Q: A leucine near the end of one target helix sits among side chains from both antibody chains. The target is a VRR-NUC domain-containing protein from a marine sediment metagenome: MTEAEFATQFEGSKKTSGLFELGGWRWCHFRPAMSQKGWRTPLSGDKGLPDYIATRRRENEYRKETLFIEIKGEGGRLTLEEKDWVADLRAAGQSVHVWWPKDYQDAQEVLLANCDFDFARVKENGRLL

The starting binder is an antibody Fv: VH: QVQLQESGPGLVKPSETLSLTCTVSGFPVSRDFMHWVRQAPGKGLEWLGVIVPRGNPVYNTPFTSRLTISVDTSKNQFSLKLSSVTAADTAVYYCARLGIYDSVHWGQGTLVTVSS VL: EIVLTQSPDFQSVTPKEKVTITCRASQSVYDSLHWYQQKPDQSPKLLIKHATELESGIPSRFSGSGSGTDFTLTINSLEAEDAATYYCQQNYIFPYTFGQGTKLEIK

Structure prediction before any mutation:
Amino acid sequence: MTEAEFATQFEGSKKTSGLFELGGWRWCHFRPAMSQKGWRTPLSGDKGLPDYIATRRRENEYRKETLFIEIKGEGGRLTLEEKDWVADLRAAGQSVHVWWPKDYQDAQEVLLANCDFDFARVKENGRLL
Amino acid sequence: QVQLQESGPGLVKPSETLSLTCTVSGFPVSRDFMHWVRQAPGKGLEWLGVIVPRGNPVYNTPFTSRLTISVDTSKNQFSLKLSSVTAADTAVYYCARLGIYDSVHWGQGTLVTVSS
Amino acid sequence: EIVLTQSPDFQSVTPKEKVTITCRASQSVYDSLHWYQQKPDQSPKLLIKHATELESGIPSRFSGSGSGTDFTLTINSLEAEDAATYYCQQNYIFPYTFGQGTKLEIK
């Protein structure tokens, strides 16, 4: 599964709702665009920002529900810049997820279940970081 | 102790609405994915749909126009309504918790017969 | 929709022999494939989760293997109580789907 195909499972299509809509999330995807130097994300500053920011307002406003999400296609890997962004966001106390297609069940739990997930509930094999 | 128990009429007339309730004990119904599955006599298991926490239900494609799944968190119950039933809807109906991190739990099933 | 195709549909087997049941998915479900046992007039019972993980309380003669599109349930040294119908089930993507079932009889 390519990264673009995987993204459709989150964003949805004309025929099907994606996970963000099903879970009631406000979301944004930082997409590449054609530039003079080829395909580039139209942002200035440091490279490697996670692909998505998602948030939702809960009825109980004491919970902050903002996520940074990076997705990869099958066989994809984090760049050094992406690893640095993930590490720095987590050190600052932010909720950051990195998902490959094999992690889609974890994504369903995070985005569709009640948002009481604790990131410390990681399985031995690294699912749900 | 997690328990799921289906309840509702065992006989429904054709063209009417099949209505079932699943009573959940041992965990809050709002905390996990709650499913309905059915099995026609002598046939295999058929997934009907799921209610997710804080989201819309997801229904199997053949049922999108006839099926409603809802939750009542105050009673810790979730329900199934299937409209315009025919003899083809005669089946054992199961409610189930099919979680990733917790044990899988099934109700005992309830037979619903569609007959005049 | 992901179609799961089991093989065989039916098998009659002598006690203490090894049994294999296969499940083929129409597209990759990675490791999101689970195996259930169902005896007459009972609810389905989870045997194997995530393709290979034995559920707590299930005898070690049951094992699962495979990933992606091709999966196998193995019963080593079959016992009489293993006479049942077996289903594979995927929960990778909605709608969740079941295989058509494999009925296993002893003798």

How do they meet?

A: That leucine is target Leu112, touched by VH Phe33, Val52 and Pro53 and by VL Phe94. Numbering is sequential along each chain, and binder residues are marked VH or VL. Every structure and outcome here is computed, and none is measured.

Q: How does VL Tyr30Glu affect the bound state?

A: It is predicted to be greatly destabilised, so the start remains the incumbent, the best design so far. This CDR-L1 tyrosine hydrogen-bonds to target Glu74 and rests against it, Pro101 and Lys102. The variant has no reliable pose. Glutamate probably fails by removing the ring and bringing negative charge beside target Glu74.

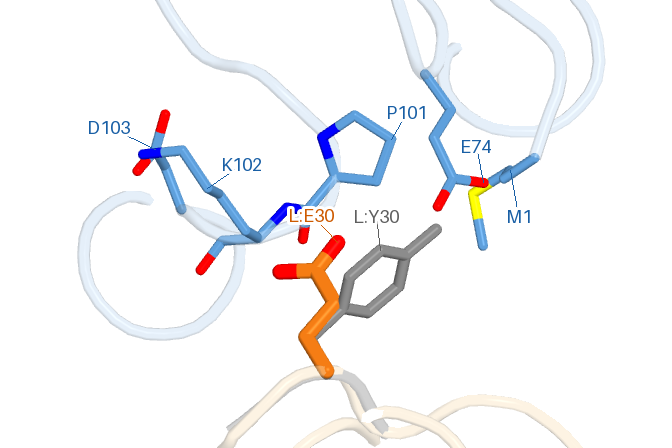
VL Tyr30Glu is laid onto the earlier pose, with the old side chain gray, the new one orange, and target Met1, Glu74, Pro101, Lys102 and Asp103 blue. Only one of the repeated predictions is pictured each time, with dashes for its possible hydrogen bonds; the text goes by what most predictions agree on, which may be fewer bonds.

Q: Could VL Tyr92Met give a tighter hold?

A: No, the modelled hold is far looser, and the mutation is dropped. The CDR-L3 tyrosine lies against target Met1, Pro101 and Tyr104 and hydrogen-bonds to the Pro101 backbone, while its own backbone bonds to target Gln108. The variant cannot be placed with confidence. Methionine is hydrophobic, but presumably cannot replace a flat ring tipped with a hydroxyl.

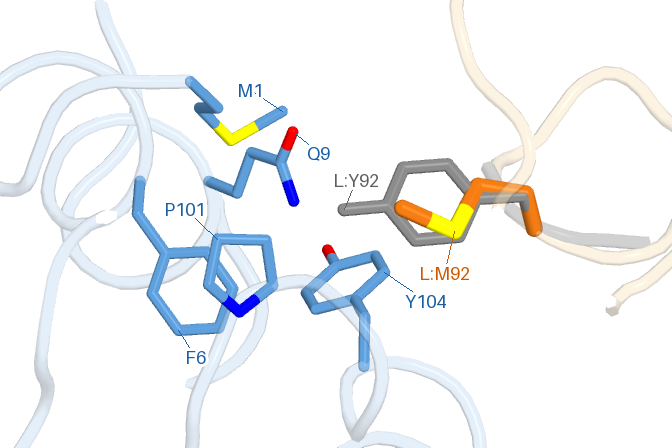
VL Tyr92Met is overlaid on the earlier pose beside target Met1, Phe6, Gln9, Pro101 and Tyr104.

Q: Weaker or stronger: VH Pro53Ser with VL Asn91Tyr?

A: Much weaker in the prediction, so neither is kept. The CDR-H2 proline touches target Leu112, Ala113 and Asn114, and the CDR-L3 asparagine hydrogen-bonds to target Gln105. No dependable pose emerges. Serine may loosen its loop or tyrosine may crowd the helix, but this pair cannot separate the two.

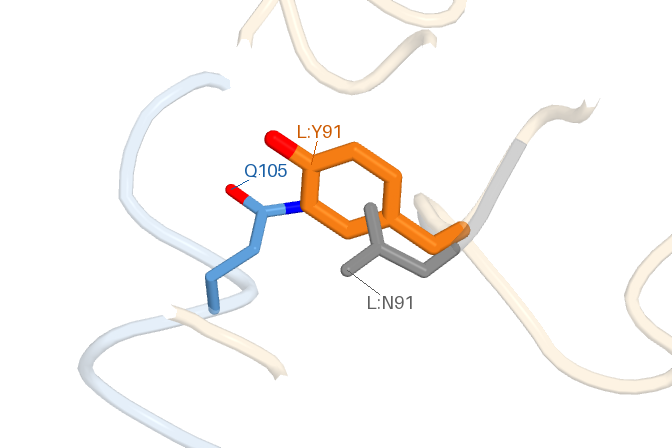
VL Asn91Tyr is shown with target Gln105.

Q: Does VL Ser32Tyr gain or lose affinity?

A: It loses a great deal of predicted affinity, and the incumbent stands. The small CDR-L1 serine sits against target Gln105 and hydrogen-bonds to it. Tyrosine may be too large for that space, although the variant's pose is too uncertain to show a clash.

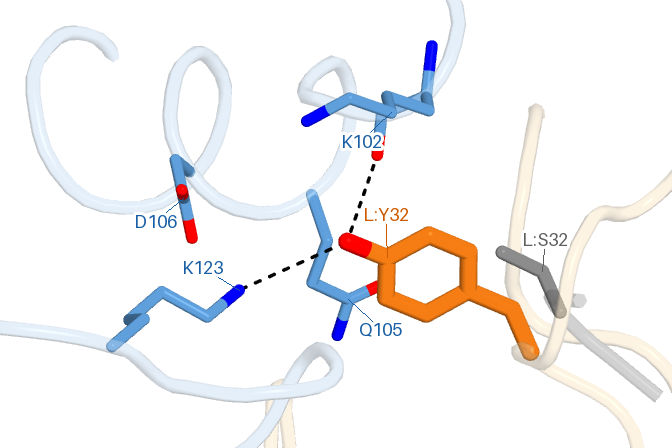
VL Ser32Tyr appears with target Lys102, Gln105, Asp106 and Lys123.

Q: What does VH Pro53Gly do to the bound state?

A: The computed bound state is strongly destabilised, so proline stays. Glycine has no side chain to lay against target Leu112, Ala113 and Asn114, and no convincing pose results. Proline also restricts the backbone where glycine frees it, so loop shape may matter alongside packing.

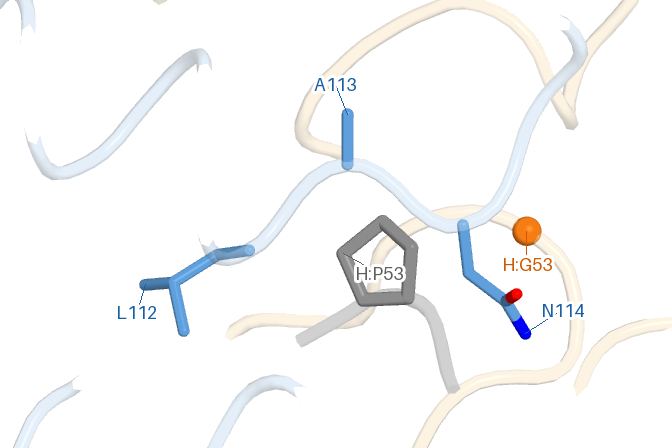
VH Pro53Gly is shown beside target Leu112, Ala113 and Asn114.

Q: Could VH Arg54Ala tighten the hold?

A: Yes, the predicted hold is tighter, and this variant becomes the incumbent. The CDR-H2 arginine lies close to target Arg56 and Arg58, touching the latter. Alanine rests against target Gly23 instead. Relief of repulsion between positive charges is the likely benefit.

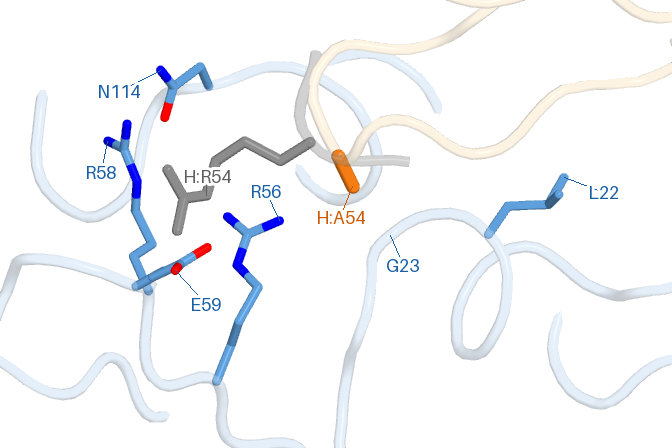
VH Arg54Ala appears with target Leu22, Gly23, Arg56, Arg58, Glu59 and Asn114.

Q: On this new incumbent, is the binder weaker or stronger with VL Tyr30Glu?

A: Far weaker again, by prediction, and it is discarded. The tyrosine still meets target Glu74, Pro101 and Lys102, and with glutamate the pose again becomes uncertain. The improvement in VH apparently cannot offset this loss.

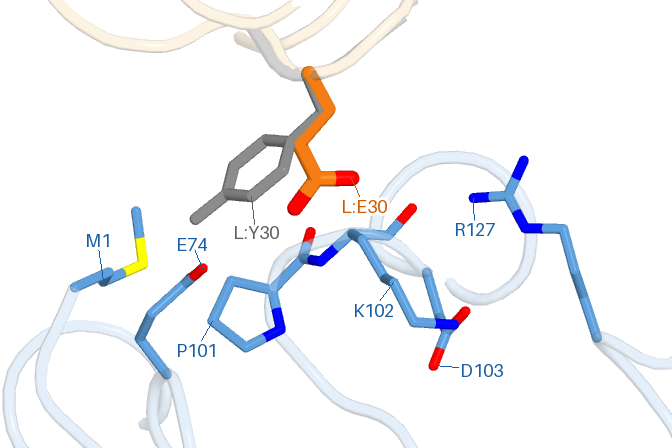
VL Tyr30Glu is laid onto the earlier pose near target Met1, Glu74, Pro101, Lys102, Asp103 and Arg127.

Q: Does VH Val52Phe with VH Tyr101Arg gain or lose affinity?

A: Neither; predicted affinity is about the same, and the pair is not kept. Phenylalanine packs against target Leu22 and Leu112, which valine only grazes. In CDR-H3, tyrosine contacts target Gln105, Asp106 and Glu109 and hydrogen-bonds to Asp106, whereas arginine makes a salt bridge with Asp106.

Elsewhere, VH Arg31 gains a backbone bond to target Asn114, and VL Asn91 gains contacts with target Gln105 and Gln108. However, VH Pro53, Asn56 and Ile100 lose packing against target Leu112, Leu22 and Gln105, respectively. The gains and losses may cancel.

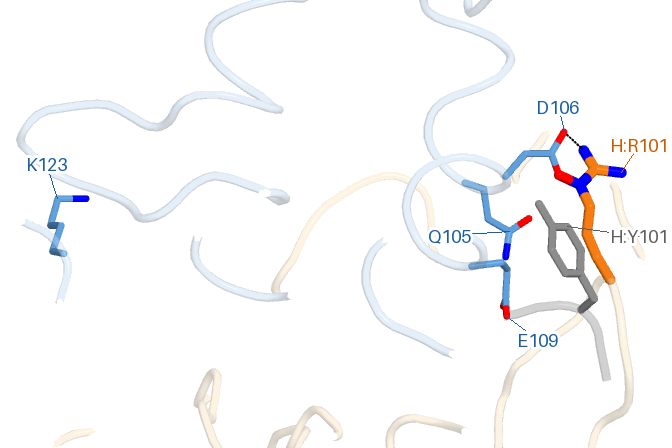
VH Tyr101Arg is shown with target Gln105, Asp106, Glu109 and Lys123.

Q: How does the bound state respond to VH Ala54Asn with VL Tyr30Glu?

A: It is heavily destabilised in the model, and both are dropped. Alanine's contact with target Gly23 and tyrosine's contacts around target Glu74 give way to an unresolved pose. The glutamate is damaging enough alone to explain this, so little can be concluded about asparagine.

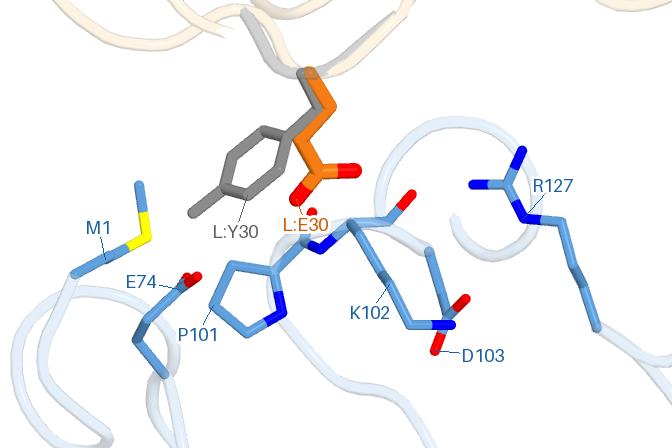
VL Tyr30Glu is overlaid on the earlier pose with target Met1, Glu74, Pro101, Lys102, Asp103 and Arg127.

Q: Could VH Ile100Pro with VH Tyr101Arg give a tighter hold?

A: Yes, a tighter hold is predicted, and both join the incumbent. Isoleucine touches target Gln105, Gln108 and Glu109, while proline touches only Gln105. Arginine lies against target Glu109 without tyrosine's hydrogen bonds to Asp106, and VL Ser32 loses its packing against target Gln105.

These reduced contacts do not explain the gain. Proline might stiffen CDR-H3, and arginine might suit the acidic surroundings, but neither mutation is tested alone.

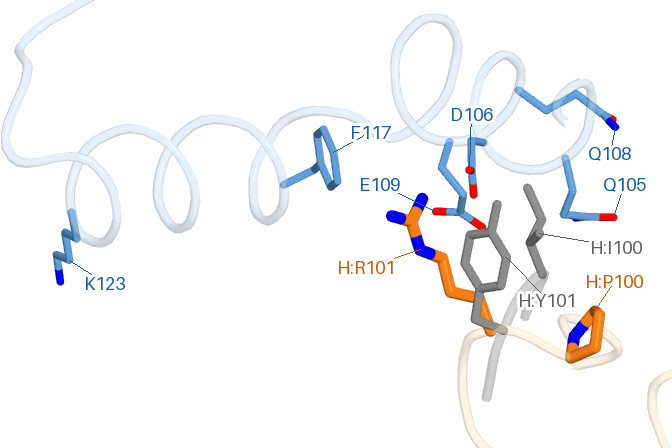
VH Ile100Pro and Tyr101Arg appear with target Gln105, Asp106, Gln108, Glu109, Phe117 and Lys123.

Q: Weaker or stronger: VH Arg31Glu with VL Tyr92Lys?

A: Much weaker, as computed, so the incumbent is unchanged. The CDR-H1 arginine has no consistent target contact here, whereas the tyrosine engages target Met1, Pro101, Tyr104 and Gln108. The variant has no trustworthy pose. Replacing that ring with a charged chain is the likelier cause, though the glutamate may contribute.

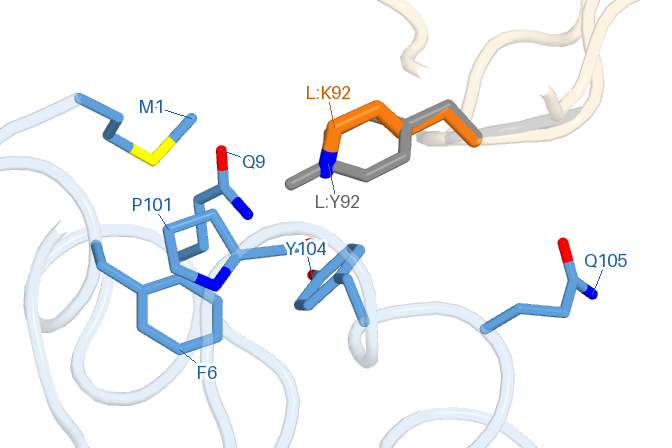
VL Tyr92Lys is laid onto the earlier pose beside target Met1, Phe6, Gln9, Pro101, Tyr104 and Gln105.

Q: Is affinity gained or lost with VL Phe94Tyr?

A: Neither; expected affinity is roughly conserved, and phenylalanine stays. That CDR-L3 ring packs against target Leu112, while tyrosine only brushes Gln108 and Leu112. The added hydroxyl seems tolerated but finds no hydrogen-bond partner on the target.

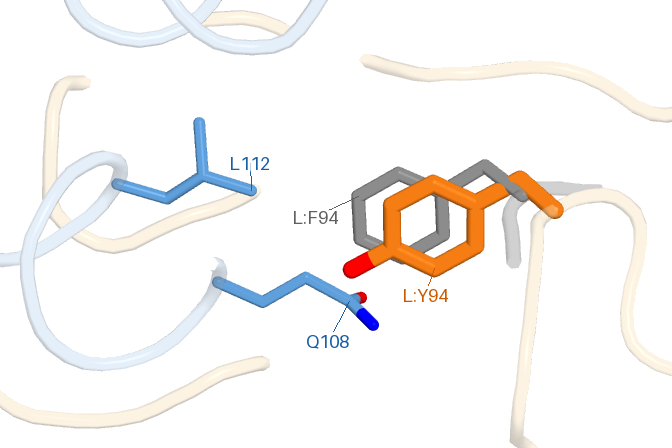
VL Phe94Tyr is shown with target Gln108 and Leu112.

Q: What is the impact of VL Tyr92Gln on the bound state?

A: A large predicted destabilisation, so tyrosine is retained. Its packing against target Met1 and Tyr104 and its bond to the Pro101 backbone give way to an uncertain pose. Glutamine can hydrogen-bond and methionine can pack, yet neither substitutes, which suggests that the ring's shape and reach matter.

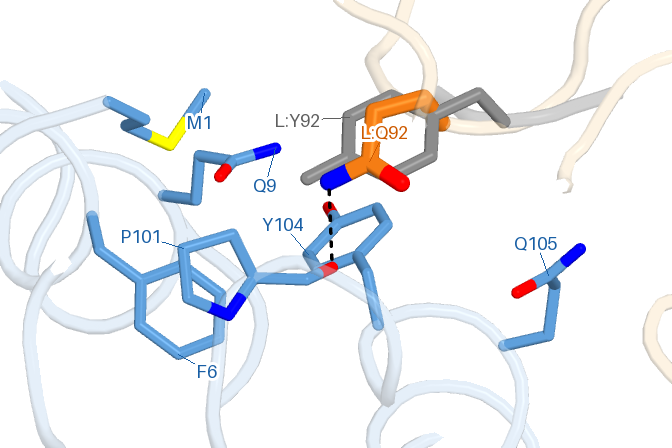
VL Tyr92Gln is overlaid on the earlier pose near target Met1, Phe6, Gln9, Pro101, Tyr104 and Gln105.

Q: Could VH Phe33Gln with VH Ala54Asn tighten the hold?

A: No, the modelled hold stays similar, and neither is carried forward. The CDR-H1 phenylalanine covers target Gln108, Leu112 and Ala113, while glutamine just reaches Leu112. Alanine touches target Gly23 and shares a backbone hydrogen bond with Leu112; asparagine instead bonds to the backbone of target Leu22 and Gly23. VH Val52 and VL Phe94 also gain packing against target Leu22, so the new contacts may compensate for the lost ring.

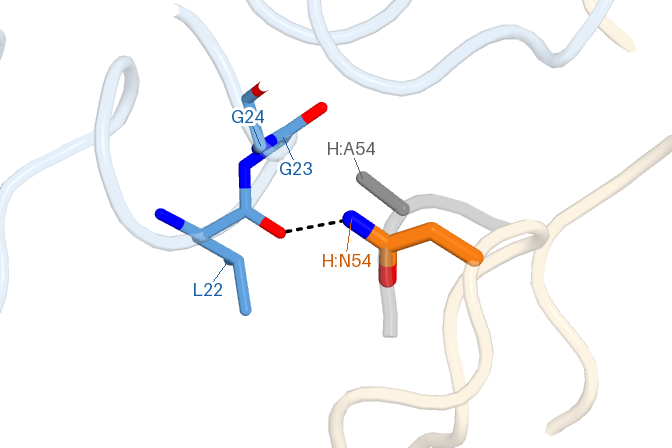
VH Ala54Asn is shown with target Leu22, Gly23 and Gly24, with the old binder laid onto the new pose.

Q: Weaker or stronger: VH Pro57Thr?

A: Stronger in the prediction, making this the incumbent. The CDR-H2 proline has no steady contact, and threonine only grazes target Leu22, so direct contact explains little. Elsewhere, VH Asn56 gains a hydrogen bond to the target Glu21 backbone, VH Arg31 a backbone bond to target Asn114, and VH Phe33 packing against target Glu109. Removing this proline may let the loops settle more favourably.

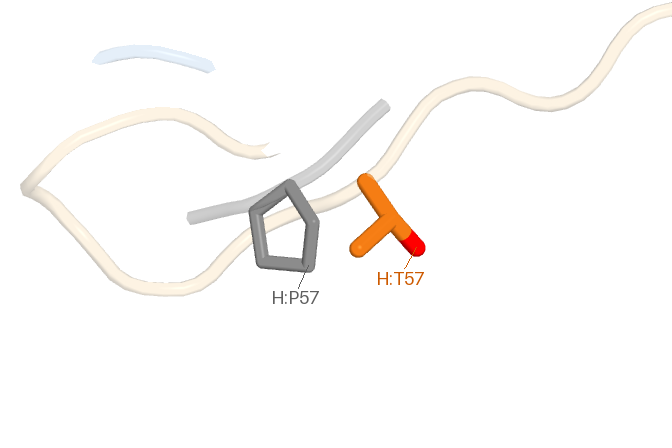
VH Pro57Thr is shown with no target residue close enough to be drawn.

Q: Which design is best overall?

A: The one carrying VH Arg54Ala, Pro57Thr, Ile100Pro and Tyr101Arg, with VL unchanged. It is predicted to bind far better than the start, and its interface is modelled with confidence: VH: QVQLQESGPGLVKPSETLSLTCTVSGFPVSRDFMHWVRQAPGKGLEWLGVIVPAGNTVYNTPFTSRLTISVDTSKNQFSLKLSSVTAADTAVYYCARLGPRDSVHWGQGTLVTVSS VL: EIVLTQSPDFQSVTPKEKVTITCRASQSVYDSLHWYQQKPDQSPKLLIKHATELESGIPSRFSGSGSGTDFTLTINSLEAEDAATYYCQQNYIFPYTFGQGTKLEIK

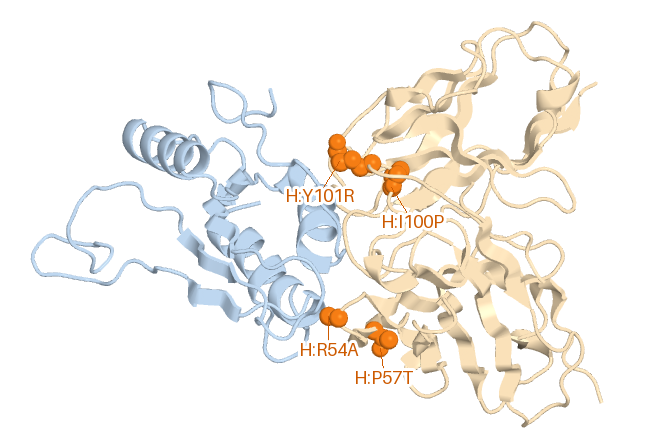
The whole final complex shows the target in pale blue, the binder in pale orange, and side chains that differ from the start as orange spheres.

Q: What does this target want from a binder?

A: The predictions favour tyrosines that both pack and hydrogen-bond: VL Tyr30 against target Glu74, Pro101 and Lys102, and VL Tyr92 against target Met1, Tyr104 and the Pro101 backbone. They also favour a small residue at VL 32 and proline at VH 53. VL Asn91, Tyr92 and Tyr96 supply hydrogen bonds to target Gln108.

Around target Leu22 and Leu112, the best model uses hydrophobic side chains from VH Phe33, Val52 and Val58 and VL Phe94, with some tolerance for substitution. The predictions prefer a small, uncharged residue at VH 54, threonine over proline at VH 57, and proline with arginine, as a pair, at VH 100 and 101.

They disfavour positive charge near target Arg56 and Arg58, glutamate at VL 30, non-aromatic replacements at VL 92, a bulky ring at VL 32 and glycine at VH 53.